The target is a DUF6451 domain-containing protein from Schistosoma, and the sequence used here may be just one domain of it. The binder is a nanobody of 118 residues.

Target sequence: MENVEKFTYLGSIIDEQGGSDADVKARIGKARTAFLQLKNIWNSKQLSTNIKVRIFNTNVKAVLLYGAETWRTTTTTIKKVQVFINSCLRKILNIHWPDTISNSLLWERTNQLPAEEEIRKR

Starting nanobody: QWQLVESGGGLVQAGGSLRLSCTASGFLSRIDYMGWYRQTAGNEREWVAFIGNDGYTYYADSVKGRFTISRDNAKNTVYLQMNSLKPEDTAVYYCAAIVLRGRGRFHWGQGTPVTVSS

Here is the predicted structure of the unmutated complex.
């Protein structure tokens, strides 16, 4: 029976940075799947931006940030999360090249906090 | 088989009030948002108001302050209290439901006509 050794190996494999980075990567993957599954919502001409952002917060961002209070917040980890969120928000606002806006304006229009702030308040 | 059944439409004079209701039945998944759209002849449906299952409300600018949306989750019923009605509020009002589980789907009622006379 190796269940005890397997738990020990899992505990030993997860280090301060590698464990958090792997969990963040898994969370981004799950959130991306959730976002893509709701494509009909984002593409709807029948929904206002405010409603789309609310749906994003409760069904994508919540998946993304589940357990974030246990993460070791590095610059790289926060940046990956922020890049994903910004990509989703720009798709929700239907912003495509050559039409771009700053991250600050994006967050203002969508009533979003920077990812670092969202993770810290958890 | 799911249904959305609207009621409360009719004829009213400008400045008057109407209360619309819509009851949902037969849905296999939780309804995450319910609300109202309206349509005049030859035009696309226009969003009016939505309410989430958490009670948070959304209104189109053209109806803010005059219309109030509310929801009874136990009865799967949404209400639209329409006050200070204007002739431009004349339309067929459609109940809408959004189910997010799976792919996100819109569901439409059959509509209830509202006429606001001058």
């Amino acid at each position: 029976m190796e269940n005890v050794e397997k738990f020990t190996y899992l505990g030993s494999i997860i280090d301060e940075q590698g464990g958090s980075d792997a969990d963040v990567k898994a969370r981004i993957g799950k959130a991306r799947t959730a976002f893509l599954q709701l494509k009909n919502i984002w593409n709807s001409k029948q929904l206002s931006t405010n409603i789309k952002v609310r749906i994003f917060n409760t069904n994508v961002k919540a998946v993304l940030l589940y357990g974030a209070e246990t993460w070791r917040t590095t610059t790289t980890t926060i940046k990956k999360v922020q890049v994903f969120i910004n990509s989703c928000l720009r798709k929700i606002l239907n912003i495509h090249w050559p039409d771009t806006i700053s991250n600050s304006l994006l967050w203002e229009r969508t009533n979003q906090l920077p990812a670092e702030e969202e993770i810290r308040k958890r | 088989q799911w249904q959305l059944v609207e009621s409360g439409g009719g004829l009213v004079q400008a400045g008057g009030s109407l209360r619309l209701s819509c009851t949902a039945s037969g849905f296999l998944s939780r309804i995450d948002y319910m609300g109202w759209y309206r349509q005049t002849a030859g035009n696309e449906r226009e969003w009016v108001a939505f309410i989430g299952n958490d009670g948070y409300t959304y209104y189109a600018d053209s109806v803010k302050g005059r219309f109030t949306i509310s929801r009874d989750n136990a009865k799967n019923t949404v209400y639209l209290q329409m006050n200070s009605l204007k002739p431009e509020d004349t339309a067929v009002y459609y109940c809408a439901a959004i189910v997010l589980r799976g792919r996100g789907r819109f569901h439409w009622g059959q509509g209830t006509p509202v006429t606001v006379s001058s």

Residues are numbered sequentially along each chain, not by an antibody scheme. The site on the target consists of two helical stretches, Gln37 to Ile41 and Asn50 to Asn59, and the loop between them. Its Ile41, Leu47, Ile51 and Ile55 offer a hydrophobic surface, accompanied by polar residues such as Asn40, Gln46, Ser48 and Arg54.

The starting nanobody meets this site with all three binding loops (CDR1, CDR2 and CDR3) and with its framework residues Tyr37, Trp47 and Trp108. Each mutant is built on the best design so far and compared with it. Every structure, gain, loss and neutral result below is a computational estimate, not a measurement.

## Y56W, R103S and F106Y

After Y56W in CDR2 and R103S and F106Y in CDR3, how well does the nanobody bind?

Prediction: Probably far better than before. All three substitutions carry forward.

Trp56 keeps the old tyrosine's packing against target Arg54, and its larger ring also reaches Ile51. Ser103 hydrogen bonds to target Asn40, which the arginine only brushed. Tyr106 still lies against target Gln46 and Leu47 while adding a hydrogen bond to Ser44.

Elsewhere, binder Tyr33 gains contact with target Ile51 and a hydrogen bond to Arg54, though binder Tyr37 and Phe50 lose contacts with the target loop. Because the substitutions arrive together, none can take the credit alone.

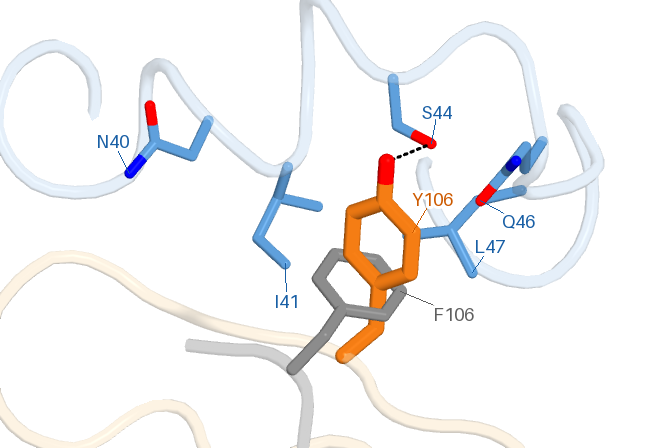
F106Y, with the old side chain in gray, the new one in orange, and target residues including Ser44, Gln46 and Leu47 in blue. Each close-up shows one of several predicted models, with close polar atoms joined by dashes; only those that persist from model to model count as bonds in the text.

## G104V

Would G104V in CDR3 be expected to raise or lower binding?

Prediction: Lower it sharply, most likely. Gly104 stays.

The glycine sits just within reach of target Leu38, Asn40 and Ile41. With valine, no reliable model of the complex emerges. A side chain that branches next to the backbone may crowd this spot or restrict the loop's shape.

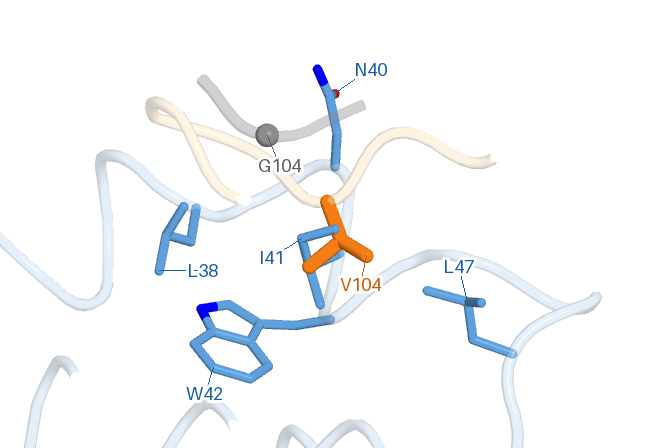
G104V laid onto the earlier design's pose, near target Leu38, Asn40 and Ile41.

## Y106S

Is binding gained or reduced with Y106S in CDR3?

Prediction: Neither; it is about unchanged. Tyr106 stays.

Serine gives up the hydrogen bond to target Ser44 and the ring's packing along the loop, leaving only a glancing contact with target Leu47. Binder Trp108 gains a hydrogen bond to target Gln46, which may compensate. The ring seems less important than its contacts suggest.

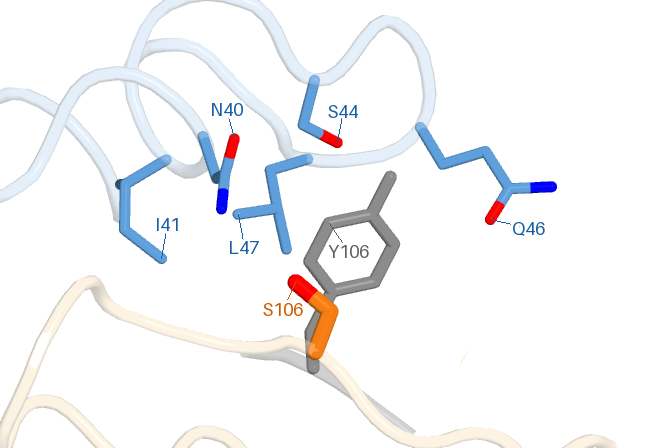
Y106S beside target Ser44, Gln46 and Leu47.

## Y33H, Y58F and L100D

What is the binding outcome of Y33H, Y58F and L100D, one in each CDR?

Prediction: A large reduction. None is kept.

The mutant has no dependable bound structure, so only the old contacts offer clues. Tyr33 packs against target Ile51, Arg54 and Ile55, Tyr58 hydrogen bonds to target Asn50, and Leu100 rests on target Leu38, Ile41 and Ile55. Burying a charged aspartate among those last three is plausibly costly, but the smaller ring at 33 or the missing hydroxyl at 58 could contribute.

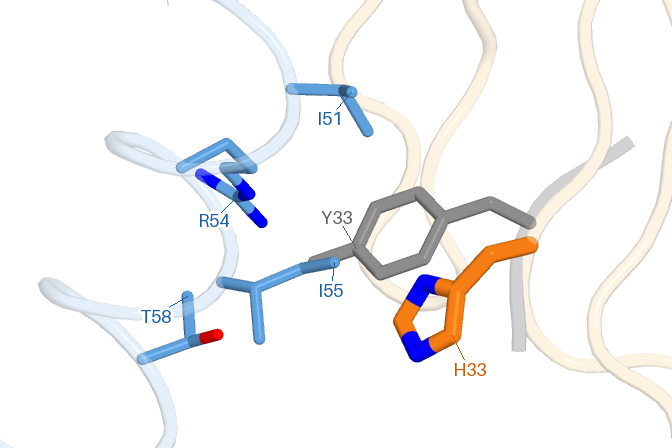
Y33H laid onto the earlier design's pose, with target Ile51, Arg54 and Ile55.

## Y33M, G102S and Y106V

How well does the nanobody bind after Y33M in CDR1, with G102S and Y106V in CDR3?

Prediction: Probably far less well. The mutant is set aside.

Beforehand, Tyr33 hydrogen bonds to target Arg54, the Gly102 backbone to target Gln37, and Tyr106 to target Ser44. Afterward, the nanobody cannot be placed with confidence. Since position 106 tolerates serine, suspicion leans toward the other substitutions, particularly methionine, which lacks tyrosine's ring and hydroxyl.

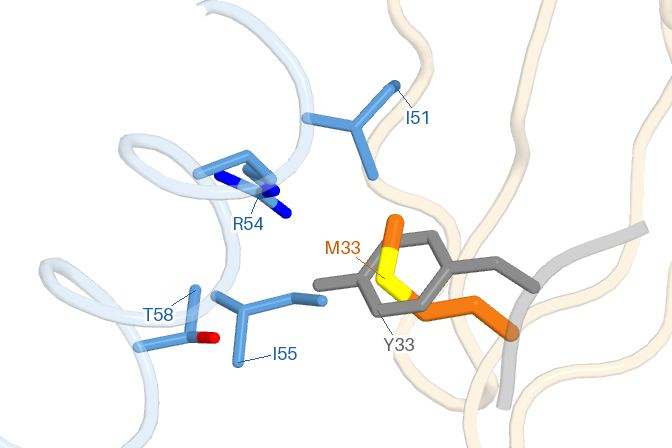
Y33M with target Ile51, Arg54 and Ile55.

## Y33W

Relative to the best design so far, should Y33W alone raise or lower binding?

Prediction: Most likely lower it, by a wide margin. Tyr33 stays.

Tyrosine both packs against the target helix at Ile51 and Ile55 and hydrogen bonds to its Arg54. Tryptophan yields no trustworthy complex. Being aromatic is apparently not enough here: the larger ring may not fit, and it has no hydroxyl to offer.

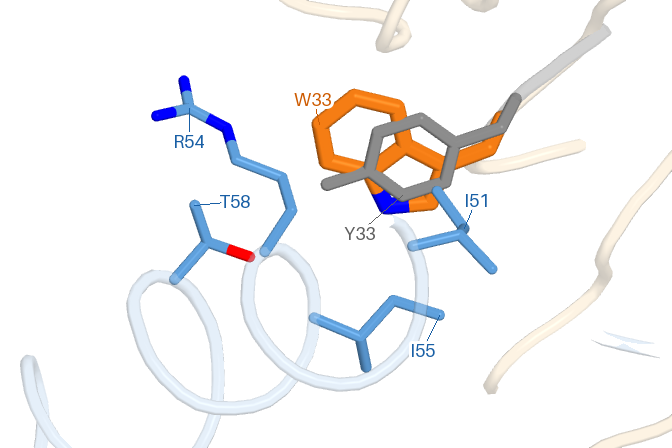
Y33W beside target Ile51, Arg54, Ile55 and Thr58.

## F50I, I98L and G102Q

Is binding gained or reduced with F50I in CDR2 plus I98L and G102Q in CDR3?

Prediction: Greatly reduced. All three are dropped.

Phe50 originally touches target Ile51, Ile98 packs against target Leu47 and Ile51, and the Gly102 backbone bonds to target Gln37. The mutant's placement is too uncertain to read. Reshaping two side chains that share a hydrophobic patch may spoil the fit, though the glutamine cannot be ruled out.

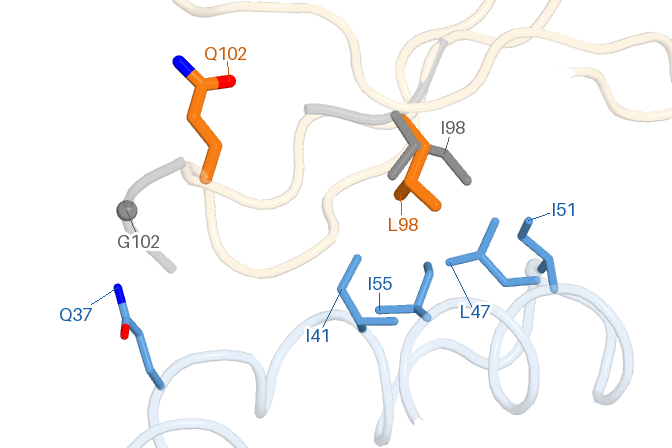
I98L and G102Q laid onto the earlier design's pose, with target Gln37, Leu47 and Ile51.

## Y58D

What does Y58D in CDR2 do to binding?

Prediction: It brings an improvement. Asp58 joins the best design so far.

Aspartate keeps the hydrogen bond to target Asn50 without the tyrosine's packing. The framework contacts shift too: binder Tyr37 bonds to the backbone of target Ser48, binder Trp108 bonds to target Gln46, and binder Trp47 trades target Gln46 and Leu47 for Asn50. A short polar side chain may let this face settle more comfortably.

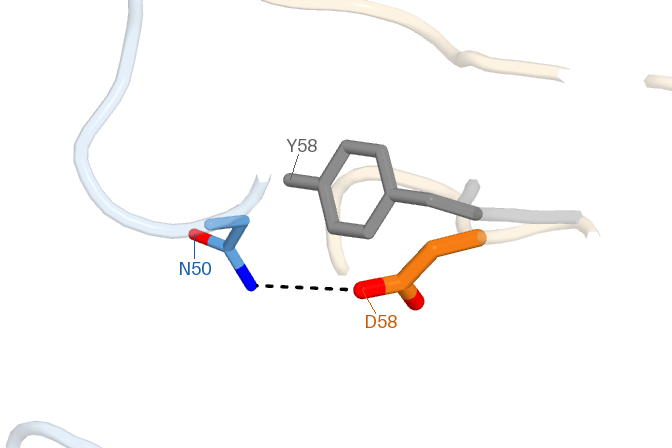
Y58D beside target Asn50.

## F50W

After F50W in CDR2, how well does the nanobody bind?

Prediction: Probably better than before. Trp50 carries forward.

Phenylalanine reaches only target Ile51, whereas tryptophan spans Leu47 and Ile51 and hydrogen bonds to Ser48. Binder Tyr37 also gains a bond to the backbone of target Gln46. A broad ring with an NH donor seems well suited to a place where hydrophobic and polar groups meet.

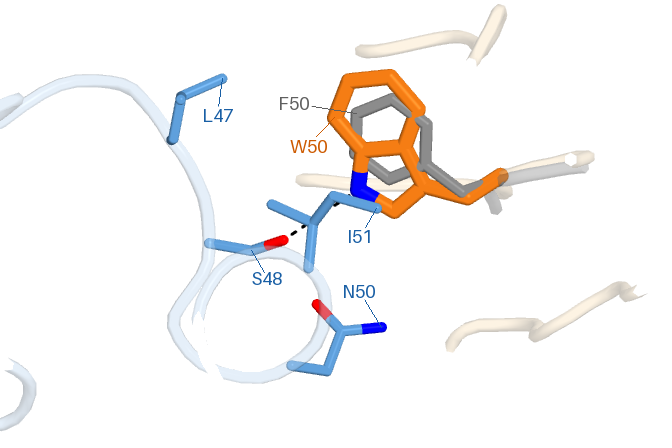
F50W with target Leu47, Ser48, Asn50 and Ile51.

## G104F

Would G104F in CDR3 be expected to raise or lower binding?

Prediction: Lower it, most likely. Gly104 is retained.

In the best design so far, the glycine backbone hydrogen bonds to target Asn40. Phenylalanine replaces that bond with packing against target Asn40, Ile41 and Leu47, while binder Tyr37 and Trp50 lose bonds to target Ser48. Making room for the ring may pull other parts of the interface out of line.

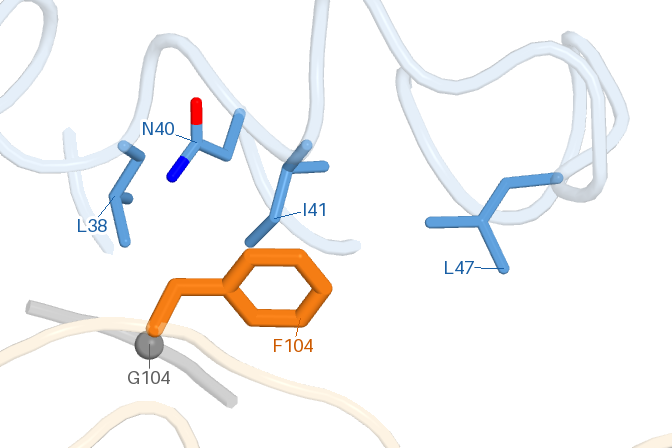
G104F, with the old binder laid onto the new pose, near target Asn40, Ile41 and Leu47.

## D58P, R105Y and Y106R

Is binding gained or reduced with D58P in CDR2 plus R105Y and Y106R in CDR3?

Prediction: Reduced. None carries forward.

Proline loses the hydrogen bond to target Asn50, and position 105 only grazes target Ile41 with either side chain. Arg106 keeps contact with target Leu47 but bonds to Gln46 instead of Ser44. Binder Tyr33 also loses its bond to target Arg54. The missing bonds at binder positions 33 and 58 are plausible causes, though neither is isolated.

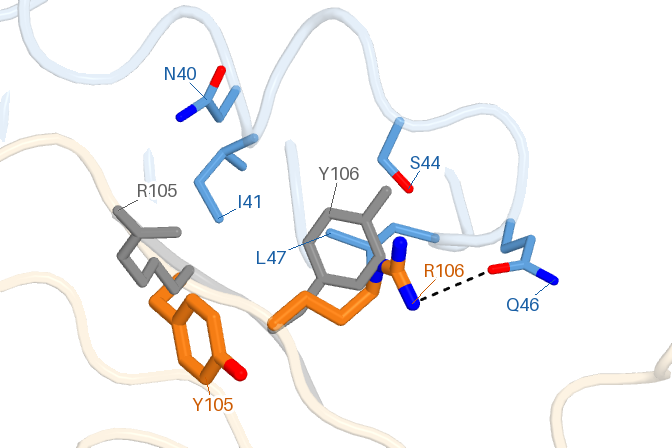
Y106R and R105Y with target Ile41, Ser44, Gln46 and Leu47.

## Y33T, L100I and S103V

What is the binding outcome of Y33T in CDR1 with L100I and S103V in CDR3?

Prediction: A large reduction. The best design so far stands.

Thr33 still touches target Ile51 and bonds to Arg54, but no longer packs against Arg54 or Ile55. Ile100 keeps target Ile55 while exchanging Ile41 for Leu38 and Asn59, and binder position 103 remains peripheral. Framework contacts with target Ser48 and Asn50 are also lost. One reading is that a hydroxyl at binder position 33 cannot stand in for the whole tyrosine, but the shift at 100 may matter too.

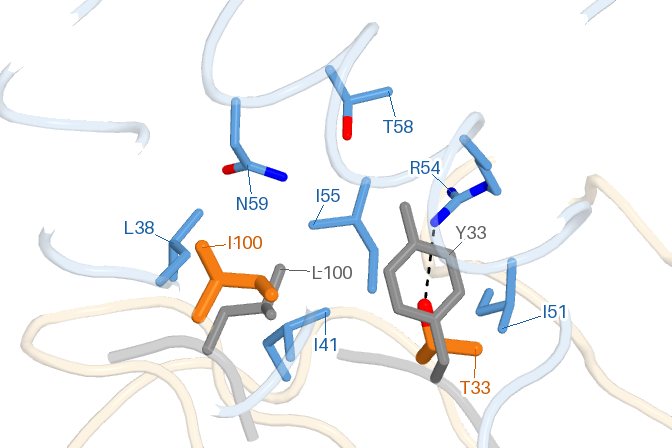
L100I and Y33T with target Leu38, Ile41, Ile51, Arg54 and Ile55.

## I98R

How well does the nanobody bind after I98R in CDR3?

Prediction: Probably far less well. Ile98 stays.

Isoleucine sits against target Leu47, Ile51 and Ile55, the heart of the hydrophobic surface. Arginine gives no convincing bound arrangement, presumably because a long, charged side chain finds neither room nor a partner there.

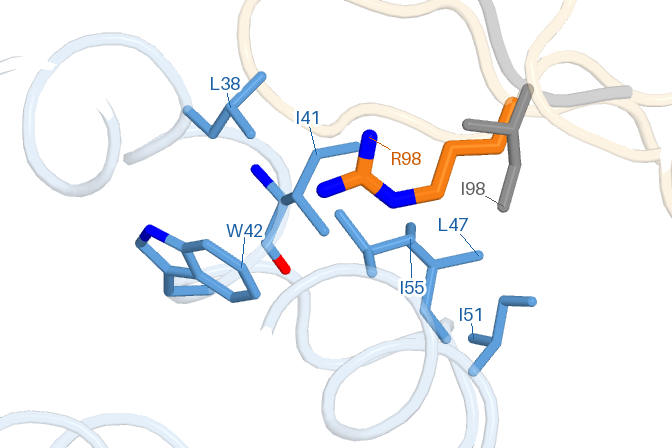
I98R laid onto the earlier design's pose, among target Leu47, Ile51 and Ile55.

## W50V

Should W50V in CDR2 raise or lower binding?

Prediction: Lower it, most likely. Trp50 is kept.

Valine holds on to target Ile51 but loses Leu47 and the bond to Ser48. Binder Tyr33, Tyr37 and Trp47 lose contacts as well. Together with F50W, this suggests that the position rewards tryptophan's reach and hydrogen bonding beyond simple hydrophobicity.

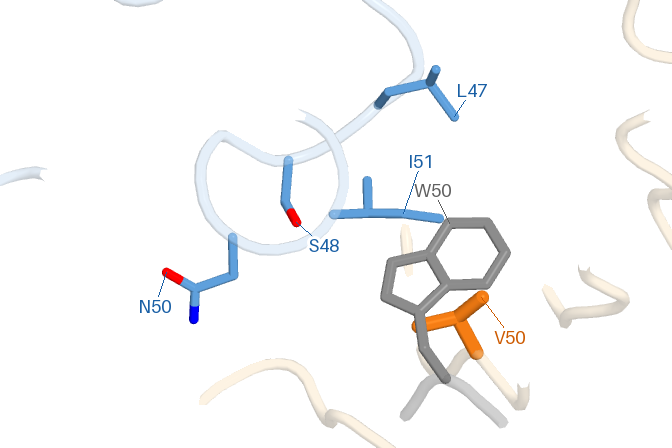
W50V with target Leu47, Ser48 and Ile51.

## W56V

Is binding gained or reduced with W56V in CDR2?

Prediction: Reduced. Trp56 stays.

Tryptophan covers target Ile51 and Arg54, while valine reaches only Arg54. The bond from binder Trp50 to target Ser48 also disappears. Flat aromatic rings often pair well with arginine, and a small branched side chain probably covers too little of this helix.

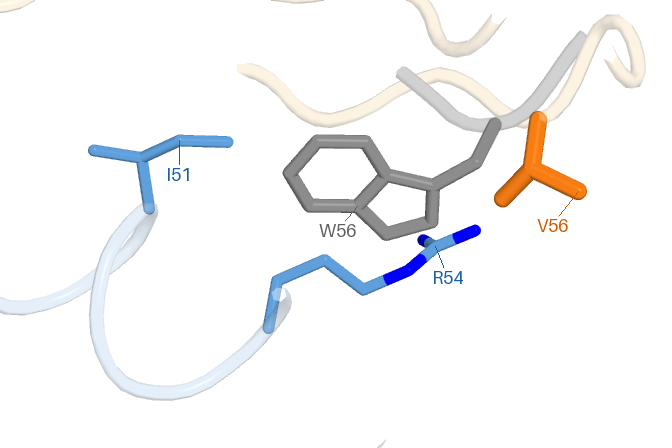
W56V beside target Ile51 and Arg54.

## G102H

What does G102H in CDR3 do to binding?

Prediction: No meaningful shift. Gly102 remains.

At this stage the glycine only skims target Gln37 and Leu38, and histidine only skims Gln37. The position appears to lie at the rim, where an added side chain finds little to grip or collide with.

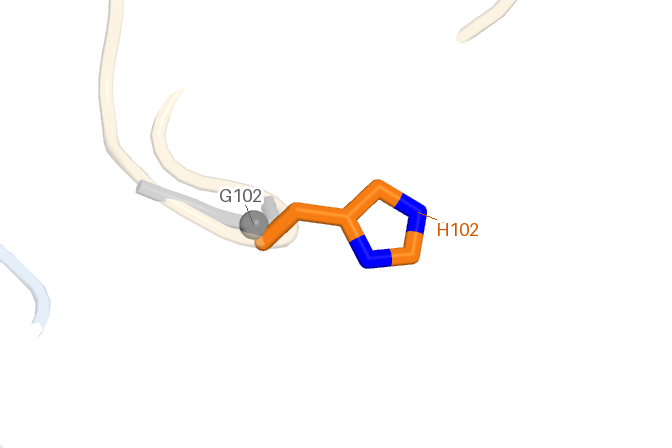
G102H, with no target residue close enough to be drawn.

## Y33I, W50H and D58T

After Y33I in CDR1 and W50H and D58T in CDR2, how well does the nanobody bind?

Prediction: Probably much less well. None is adopted.

Ile33 keeps target Ile51 and Ile55 but lets go of Arg54. His50 keeps target Ile51 but loses Leu47 and Ser48, and binder Thr58 hardly reaches target Asn50. Each position gives up a hydrogen bond, and new packing between binder Tyr37 and target Leu47 apparently cannot offset the combined losses.

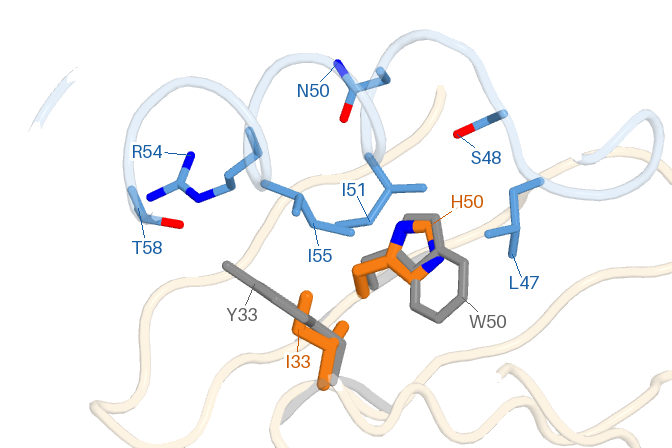
Y33I and W50H with target Leu47, Ser48, Ile51, Arg54 and Ile55.

## S103W

Would S103W in CDR3 be expected to raise or lower binding?

Prediction: Neither; it would likely leave binding about the same. Ser103 stays.

The serine now lies loosely beside target residues Gln37 to Asn40. Tryptophan adds packing against target Gln37, but a contact with a polar residue at the edge of the site may be worth little.

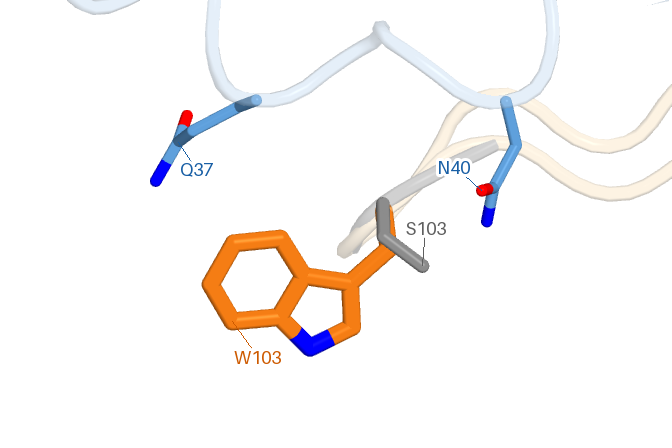
S103W near target Gln37 and Asn40.

## L100W, G104T and Y106L

Is binding gained or reduced with L100W, G104T and Y106L, all in CDR3?

Prediction: Reduced. The substitutions are not kept.

Trp100 keeps target Ile55 but trades Ile41 for Leu38 and Asn59. Thr104 preserves the backbone bond to target Asn40 and adds packing against Leu38 and Ile41. Leu106 retains target Gln46 and Leu47 but loses Ser44. Framework contacts with target Ser48 and Asn50 also slip away, so extra bulk at binder positions 100 and 104 may be shifting the nanobody.

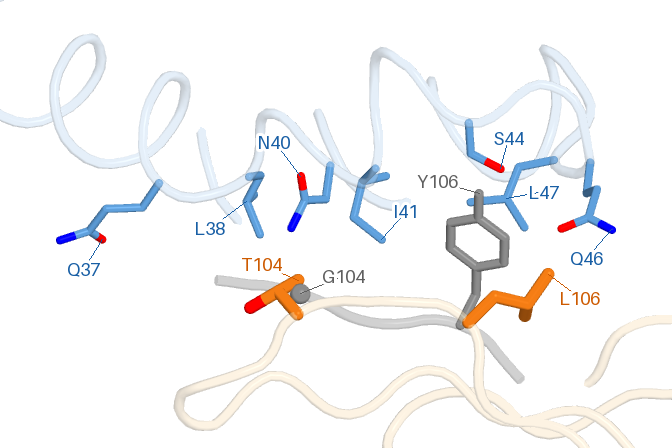
Y106L and G104T with target Leu38, Asn40, Ile41, Ser44, Gln46 and Leu47.

## The overall best design

The top-ranked design carries F50W, Y56W, Y58D, R103S and F106Y. It is predicted to bind far better than the start, and its interface is modelled with confidence.

Final sequence: QWQLVESGGGLVQAGGSLRLSCTASGFLSRIDYMGWYRQTAGNEREWVAWIGNDGWTDYADSVKGRFTISRDNAKNTVYLQMNSLKPEDTAVYYCAAIVLRGSGRYHWGQGTPVTVSS

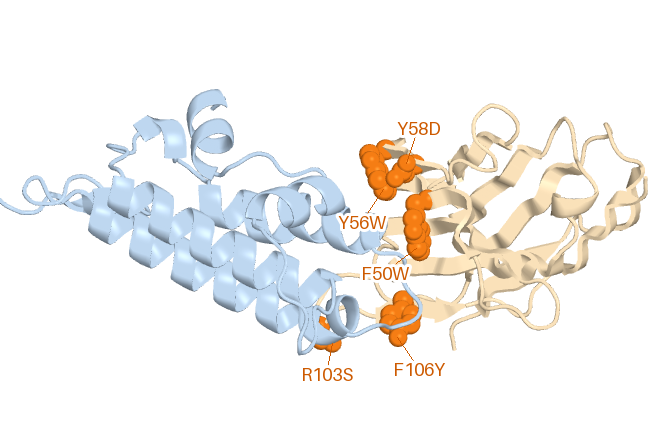
The whole final complex, with the target in pale blue, the binder in pale orange, and side chains that differ from the start as orange spheres.

## What this target wants from a binder

The predictions favor hydrophobic cover for target Ile41, Leu47, Ile51 and Ile55, with hydrogen bonds around it. Binder Ile98 and Leu100 supply aliphatic packing. Tyr33 and Trp50 each combine a ring with a hydrogen bond, to target Arg54 and Ser48 respectively, and Trp56 spans target Ile51 and Arg54.

Around this core, the models prefer a short polar aspartate over tyrosine at binder position 58, facing target Asn50. Binder Asp54 forms a salt bridge with target Arg54, and framework Tyr37, Trp47 and Trp108 hold the target loop, although no mutant tests these four. Binder positions 102, 103 and 106 look more forgiving, since each tolerates a very different side chain.

The predictions argue against charge at binder position 98 and possibly 100, small side chains such as valine at 50 and 56, and added bulk at Gly104. They also favor leaving Tyr33 alone: every mutant that replaces it is computed to bind far worse, though only tryptophan is tested by itself.